The surface in question belongs to a YtkA-like domain-containing protein from Silvibacterium bohemicum. It combines a patch of beta strands, where acidic side chains lie among hydrophobic ones, with neighboring loops rich in proline, glycine and methionine. Covering it is a minibinder of 81 residues in three helices. Every structure and outcome here is computed, and none has been tested in the lab.

The target sequence: MVNASLLLLAEALAMTACHRTRPIDDAGISIQQRITPQPPRVGPASVAIQLSDAAARPVEAVRITVEADMSHPGMSPVFAEARKEKPGDYLATLNLNMGGDWVVLTHVELPGGKKLERQMDLRGVASR

The starting binder: DEEAERIREENAGDAYLAMLLARAARYTEDPELKRRLYAEVAALYEAYLEEVERRVPDPEEDPYYRGTREYLEEILEFLRQ

At the outset, the binder's first helix lies against the strands and the target loop running from Ser71 to Pro77. Its third helix meets that loop and another around target Met98, while the first and second helices also touch the target's N-terminal segment. Each trial alters the baseline, meaning the best design so far.

Trial 1 is A24I+Y64I. Binder Ala24, in the first helix, only grazes target Leu9 and Ala12. Binder Tyr64, in the third, rests against target His72, Gly74, Met98 and Gly99 and hydrogen bonds to the Gly99 backbone. Computed binding goes down, and the baseline stays. Ile24 now leans on target Ala12, but Ile64 keeps only Met98. A shorter side chain without a hydroxyl probably cannot span the two loops as tyrosine does, although either substitution could contribute.

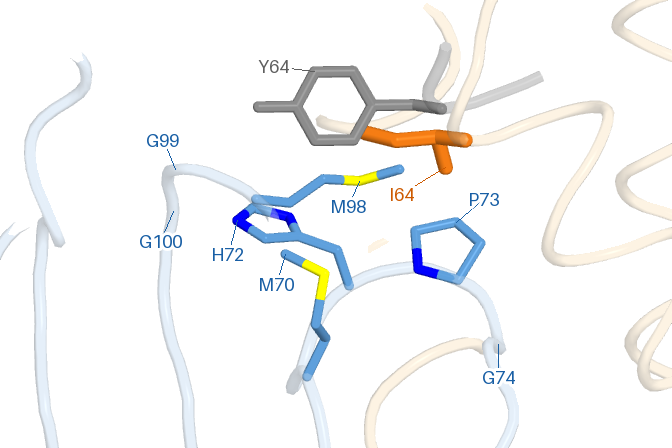
Y64I beside target His72, Gly74, Met98 and Gly99, with the old side chain gray, the new one orange and target residues blue. Each close-up shows one of several predicted models, with close polar atoms joined by dashes; some don't hold up in repeat predictions, and the text doesn't count them.

Trial 2, Y16H+R23I+Y27L, works along the first helix. Binder Tyr16 touches target Ser71, Arg23 forms a salt bridge with target Glu67 and lies on Leu105, and Tyr27 hydrogen bonds to target Glu67 and His107. Predicted binding is weaker. The binder shifts, with His16 hardly reaching Ser71, Ile23 against target Asp69 and Leu105, and Leu27 against target Glu117. A likely cost is that Glu67 loses two polar partners, which hydrocarbon side chains cannot replace.

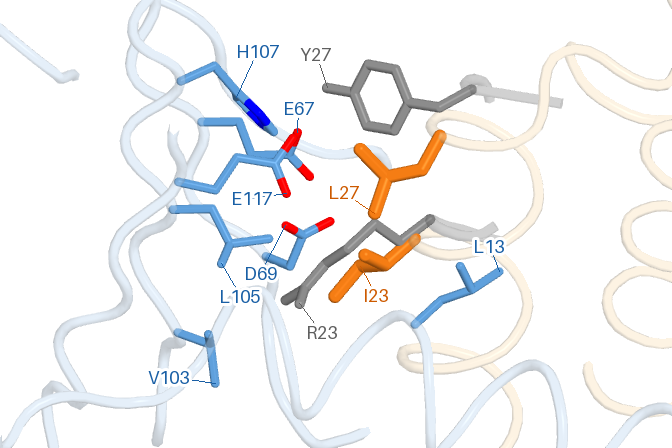
R23I+Y27L near target Glu67, Asp69, Leu105, His107 and Glu117.

Trial 3 tries D30G+Y48E. Asp30, in a binder loop, brushes target Met15, and Tyr48, in the second helix, sits against target Pro73. The modelled interaction gets much weaker. The variant has no reliable placement, so its contacts cannot be read. Aromatic rings pair well with proline, and glutamate may be a poor stand-in, though the glycine could also loosen the binder's loop.

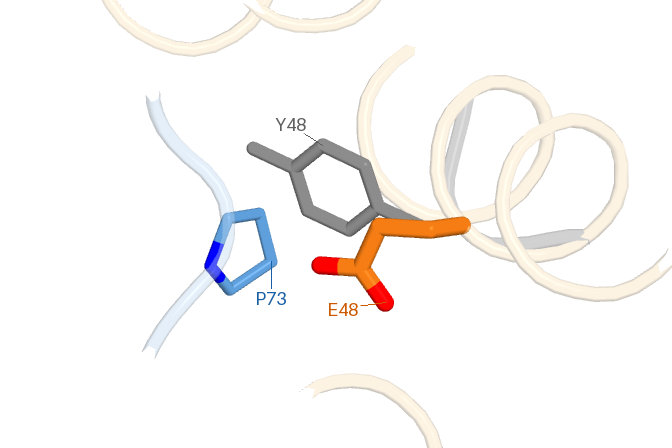
Y48E next to target Pro73, with the variant laid onto the baseline's pose.

Trial 4 combines A15S+L17R+L76R. In the first helix, Ala15 touches target His72 and Pro73, and Leu17 touches target Ser5 and Leu6. Leu76, in the third helix, has no lasting contact with the target. The variant is predicted to bind more tightly and becomes the baseline. Ser15 keeps the same partners, and neither arginine settles on the target. The binder shifts, bringing its Thr68 against Pro73 while its Leu20, Leu21 and Leu33 lose contacts with the N-terminal segment. Those contacts appear dispensable, but no single substitution can be credited.

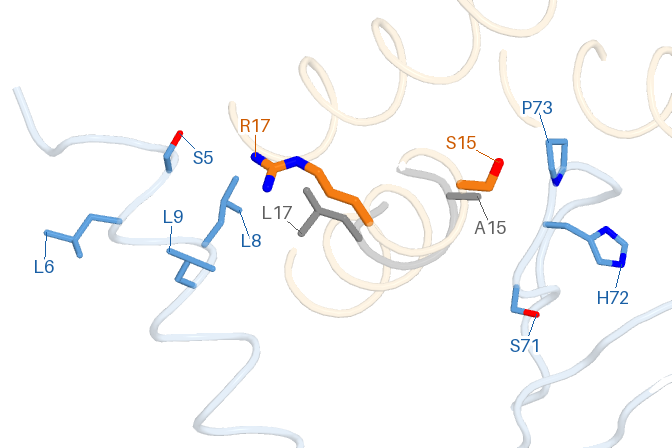
A15S+L17R with target Ser5, Leu6, His72 and Pro73.

Trial 5 is L21D+Y64Q. Leu21, in the first helix, now has no regular target partner, while binder Tyr64 still spans the two target loops. Computed binding goes down sharply. Asp21 stays clear of the target. Gln64 keeps the hydrogen bond to the Gly99 backbone and touches Gly74 and Met98, but no longer lies against His72 or Gly99. The ring's broad surface may matter beyond that hydrogen bond, or a charge in place of leucine may unsettle the binder's own packing.

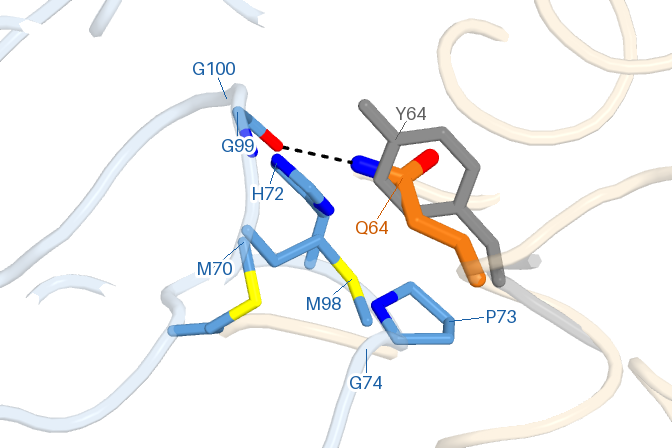
Y64Q among target His72, Gly74, Met98 and Gly99.

Trial 6 introduces R8L+L21V+G67W. In the first helix, Arg8 skims target Pro73 and Leu21 is off the interface. Gly67, in the third, lightly touches target Gly74 and Met75. Predicted binding is far weaker. Yet binder Leu8 gains a firmer contact with Pro73, Val21 grazes target Leu7, and Trp67 reaches target Met75, Asn97 and Met98. Elsewhere, binder Tyr64 loses target Gly74 and binder Arg26 loses target Phe79. Perhaps the bulky tryptophan crowds a spot where glycine lets the helix approach closely.

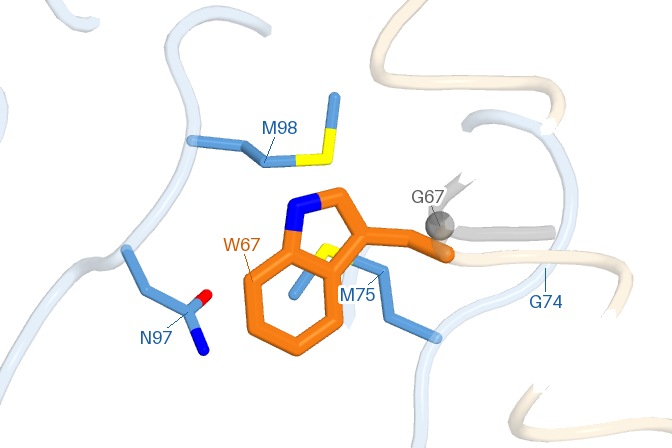
G67W beside target Gly74, Met75, Asn97 and Met98.

Trial 7 pairs G13P+P63E. Gly13, in the first helix, makes no consistent target contact, and Pro63, in the third, just reaches target Gly74 and Met98. The modelled interaction gets stronger, and both substitutions are carried forward. Glu63 now rests on Met98, Pro13 remains off the target, and binder Thr68 gives up its Pro73 contact. The longer glutamate may offer methionine more surface, while proline may stiffen the local backbone. The trial cannot separate these effects.

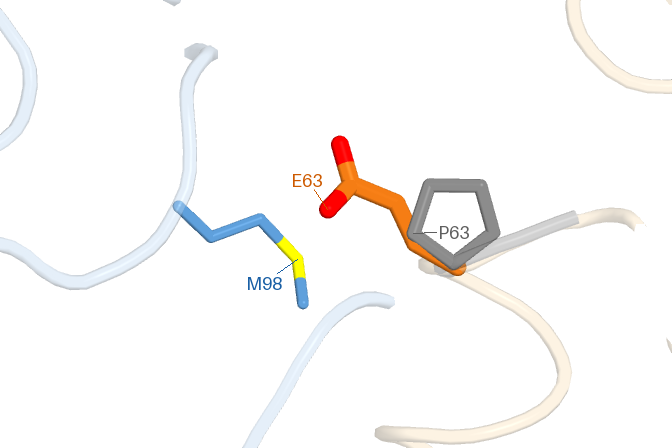
P63E next to target Met98.

Trial 8 is N11F+Y45V. Asn11, in the first helix, has a glancing contact with target Pro73, and Tyr45, in the second, has no stable one. Computed binding goes up, making this the new baseline. Neither new side chain holds on to the target, so the effect is presumably indirect. Binder Arg8 settles on Pro73, Ala12 meets target His72, and Tyr16 forms a backbone-to-backbone hydrogen bond with target Ser71. The gain comes even though binder Arg23 loses its Glu67 salt bridge, Met19 leaves Ser71, and Tyr64 leaves His72.

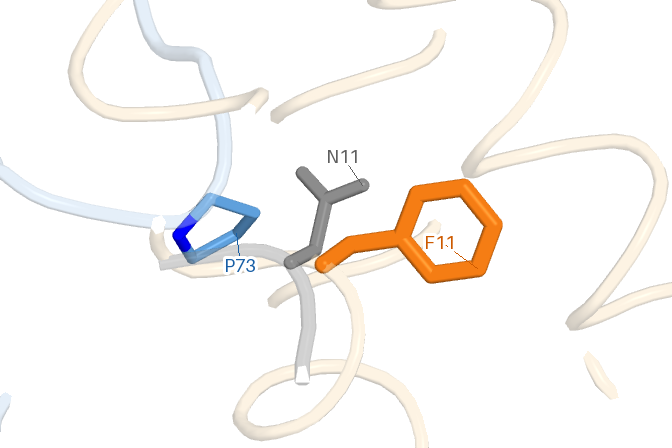
N11F near target Pro73.

Trial 9, Y64V+Y71L, replaces two tyrosines in the third helix. Tyr64 now lies on target Pro73, Met75, Met98 and Gly99, still bonded to the Gly99 backbone, and Tyr71 covers target Gly74, Met75 and Ser76. The pair is predicted to impair binding severely. In a shifted pose, Val64 touches His72 and Met75, and Leu71 touches Pro73 and Gly74. Position 64 no longer reaches the Met98 loop, and new hydrogen bonds from the first helix do not compensate. This again suggests that tyrosine's reach is useful here.

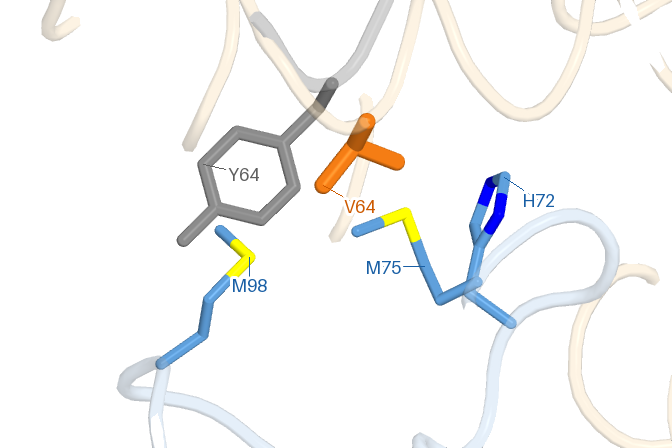
Y64V with target His72, Met75 and Met98, the old binder laid onto the new pose.

Trial 10 tests Y16R+R23I+E74R. Binder Tyr16 lies against target Ser71, backbone bonded to backbone, and Arg23 rests on target Leu105. Glu74, in the third helix, hydrogen bonds to target Ser76. This design is predicted to bind much more weakly. The binder shifts, Arg16 forms a salt bridge with target Asp121, Ile23 meets target Asp69, and Arg74 finds no regular partner. The new ion pair apparently cannot make up for hydrogen bonds lost near both ends of the target loop.

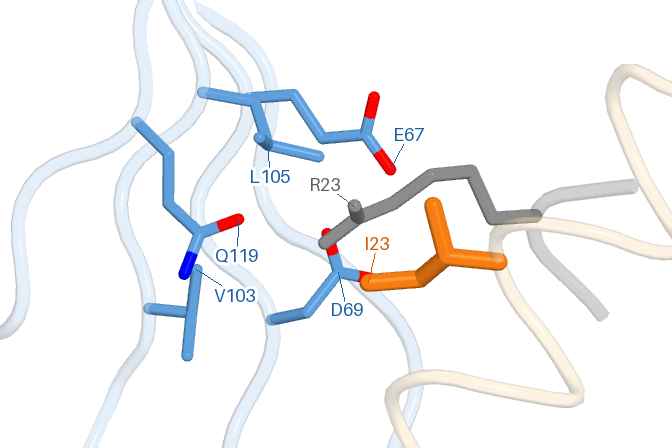
R23I among target Glu67, Asp69, Val103 and Leu105.

Trial 11 is R23K+R26W+E63Q. Binder Arg23 touches target Leu105, and Glu63 touches target Met98. Arg26, in the first helix, forms salt bridges with target Glu67 and Asp69 while lying against Pro77 and Phe79. Computed binding goes down steeply. The binder adopts a different pose, with Lys23 pairing with Glu67, both Lys23 and Trp26 on Phe79, and Gln63 bonded to the backbone of target Gly99. Tryptophan cannot supply arginine's charge, a plausible reason for the rearrangement.

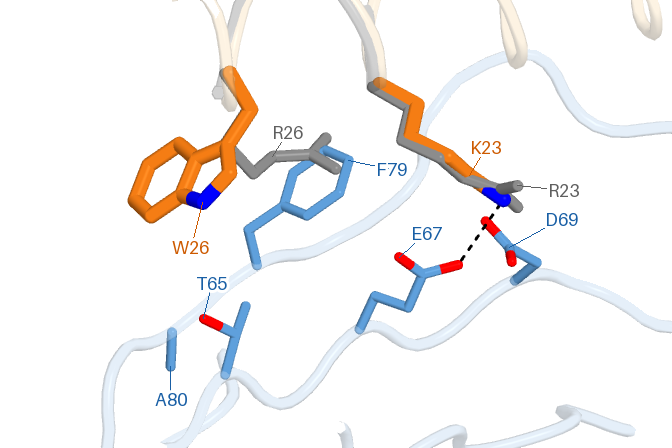
R23K+R26W near target Glu67, Asp69 and Phe79, the old binder laid onto the new pose.

Trial 12 makes Y16M+R26W, changing the binder tyrosine at target Ser71 and the arginine that bridges target Glu67 and Asp69. Predicted binding is much weaker. The binder sits differently here too: Met16 has no dependable contact, and Trp26 lies on target Thr65, Phe79 and Ala80. Both designs containing R26W rearrange, which points toward the arginine as an anchor, although neither tests it alone.

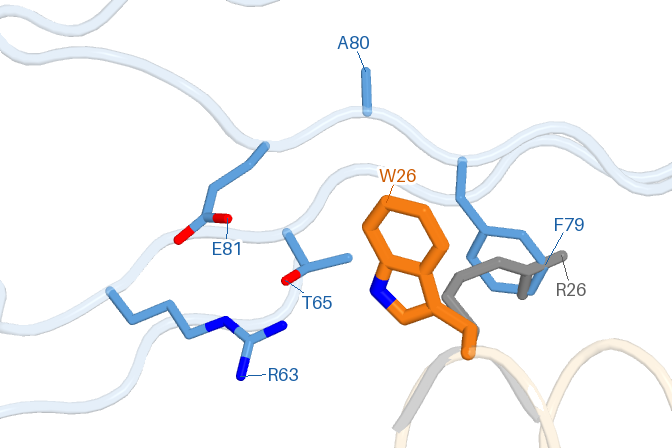
R26W near target Thr65, Phe79 and Ala80, the old binder laid onto the new pose.

Trial 13 is S15A+E74D. Binder Ser15 touches target His72 and Pro73, and binder Glu74 hydrogen bonds to target Ser76. The modelled interaction gets far weaker. Ala15 keeps both neighbors, but the shorter Asp74 scarcely reaches Ser76. Binder Tyr16 also loses its backbone bond to target Ser71, while Ala12 leaves His72 and Tyr64 leaves Pro73. The fit around this loop seems sensitive to a missing hydroxyl, a missing methylene, or both.

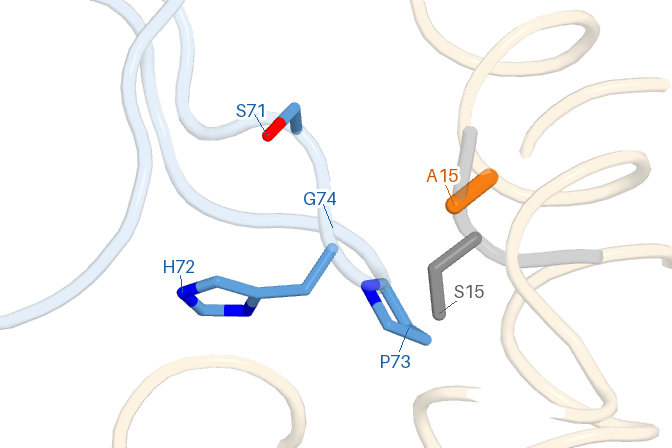
S15A beside target Ser71, His72, Pro73 and Gly74.

Trial 14 tries R26Y+E63P. Binder Arg26 holds the target's acidic pair, Glu67 and Asp69, and binder Glu63 lies on target Met98. These substitutions are predicted to impair binding greatly, and no trustworthy arrangement of the complex emerges. Earlier baselines accommodate Pro63, so suspicion falls more on position 26, where tyrosine, like tryptophan, lacks a positive charge.

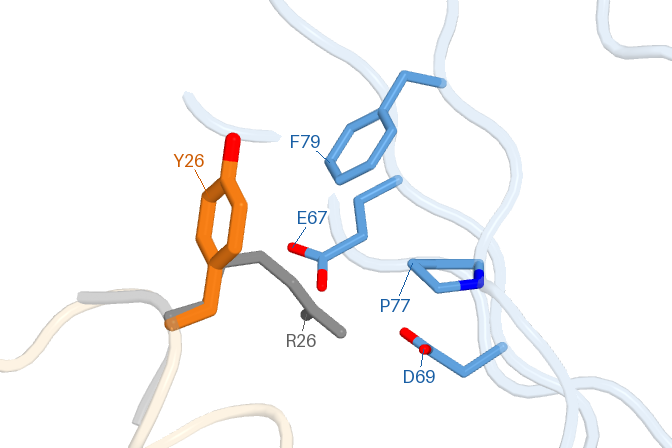
R26Y with target Glu67, Asp69, Pro77 and Phe79, the variant laid onto the baseline's pose.

Trial 15, R8S+Y48L+Y71A, changes one residue in each helix. Binder Arg8 and Tyr48 both touch target Pro73, and Tyr71 lies along target Gly74 through Ser76. Computed binding goes down by a wide margin. The binder's position is too uncertain to assign contacts. All three replacements are smaller, so they probably remove much of the surface that cradles the target loop.

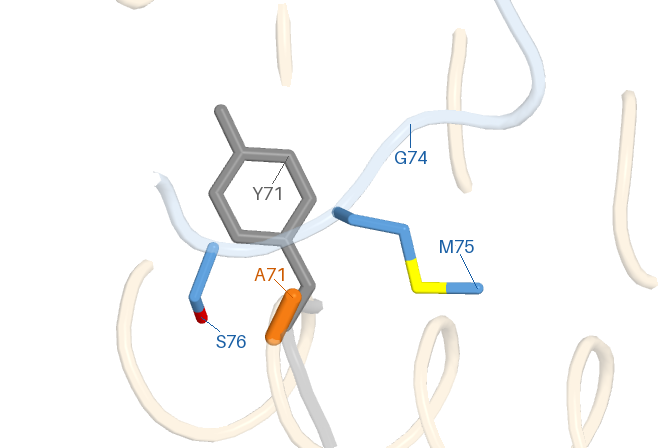
Y71A with target Gly74, Met75 and Ser76, the variant laid onto the baseline's pose.

Trial 16 is Y16V+Y27E. Binder Tyr16 pairs with target Ser71, and Tyr27 both leans on and hydrogen bonds to target Glu67 and His107. The variant is predicted to bind far more weakly and cannot be placed with any certainty. Glutamate would bring a negative charge close to Glu67, and valine is generally a poor helix former, so either could be responsible.

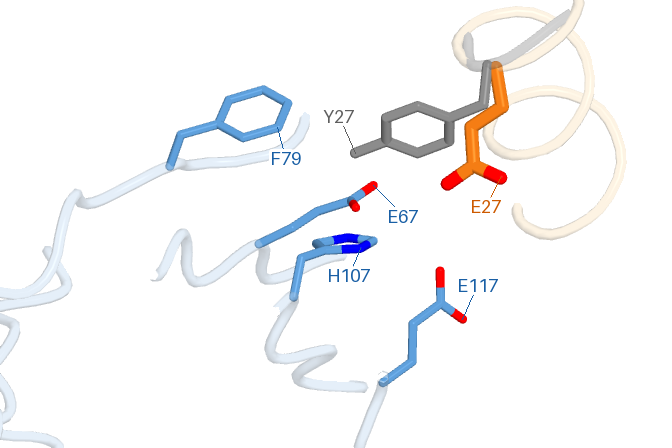
Y27E with target Glu67, Phe79, His107 and Glu117, the variant laid onto the baseline's pose.

Trial 17 combines R8H+M19F+Y27W, all in the first helix. Arg8 touches target Pro73, Met19 lies on target Asp69 and Val103, and Tyr27 bonds to target Glu67 and His107. Predicted binding is much weaker, and the baseline stands. With no well-defined complex, the reason is conjecture: phenylalanine may fit less readily than flexible methionine, and tryptophan lacks tyrosine's hydroxyl.

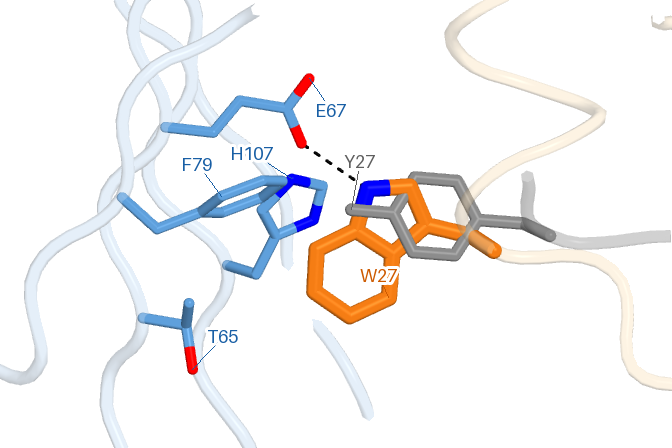
Y27W near target Thr65, Glu67, Phe79 and His107.

The best design overall is the one from trial 8, carrying N11F+G13P+A15S+L17R+Y45V+P63E+L76R. Its predicted binding is far stronger than the starting binder's, and its interface is modelled with confidence.

Its sequence: DEEAERIREEFAPDSYRAMLLARAARYTEDPELKRRLYAEVAALVEAYLEEVERRVPDPEEDEYYRGTREYLEEIREFLRQ

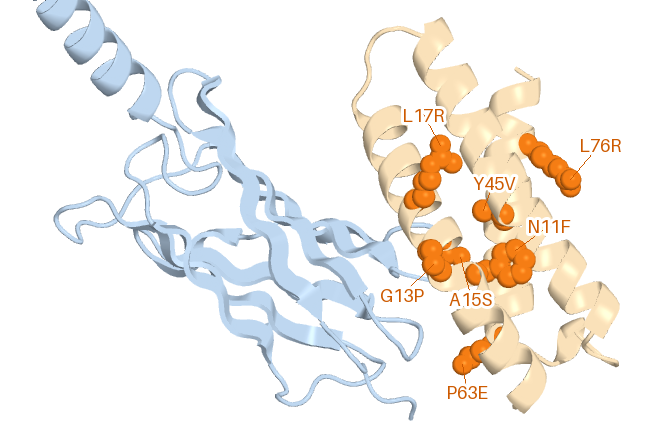
The whole final complex, with the target pale blue, the binder pale orange and side chains that differ from the start shown as orange spheres.

On the target's strands, the predictions favor a binder with arginine at 26 to pair with target Glu67 and Asp69, and tyrosine at 27 to hydrogen bond with Glu67 and His107. Long, flexible side chains, binder Met19 and Arg23, cover target Val103 and Leu105.

Around the target's loops, they favor tyrosines: binder Tyr16 at Ser71, Tyr48 on Pro73, Tyr71 along Gly74 through Ser76, and Tyr64 reaching across to Met98 and the Gly99 backbone. The favored binder also has a small serine at 15, glutamate at 63 against Met98, and glutamate at 74, long enough to reach Ser76. Since substitutions always come in groups, each of these assignments is an inference.

The predictions leave room for change away from the interface and tolerate losing contacts with the target's N-terminal segment. They disfavor designs that put an aromatic ring at binder position 26, add bulk at 67, or trade the interface tyrosines for smaller or charged side chains.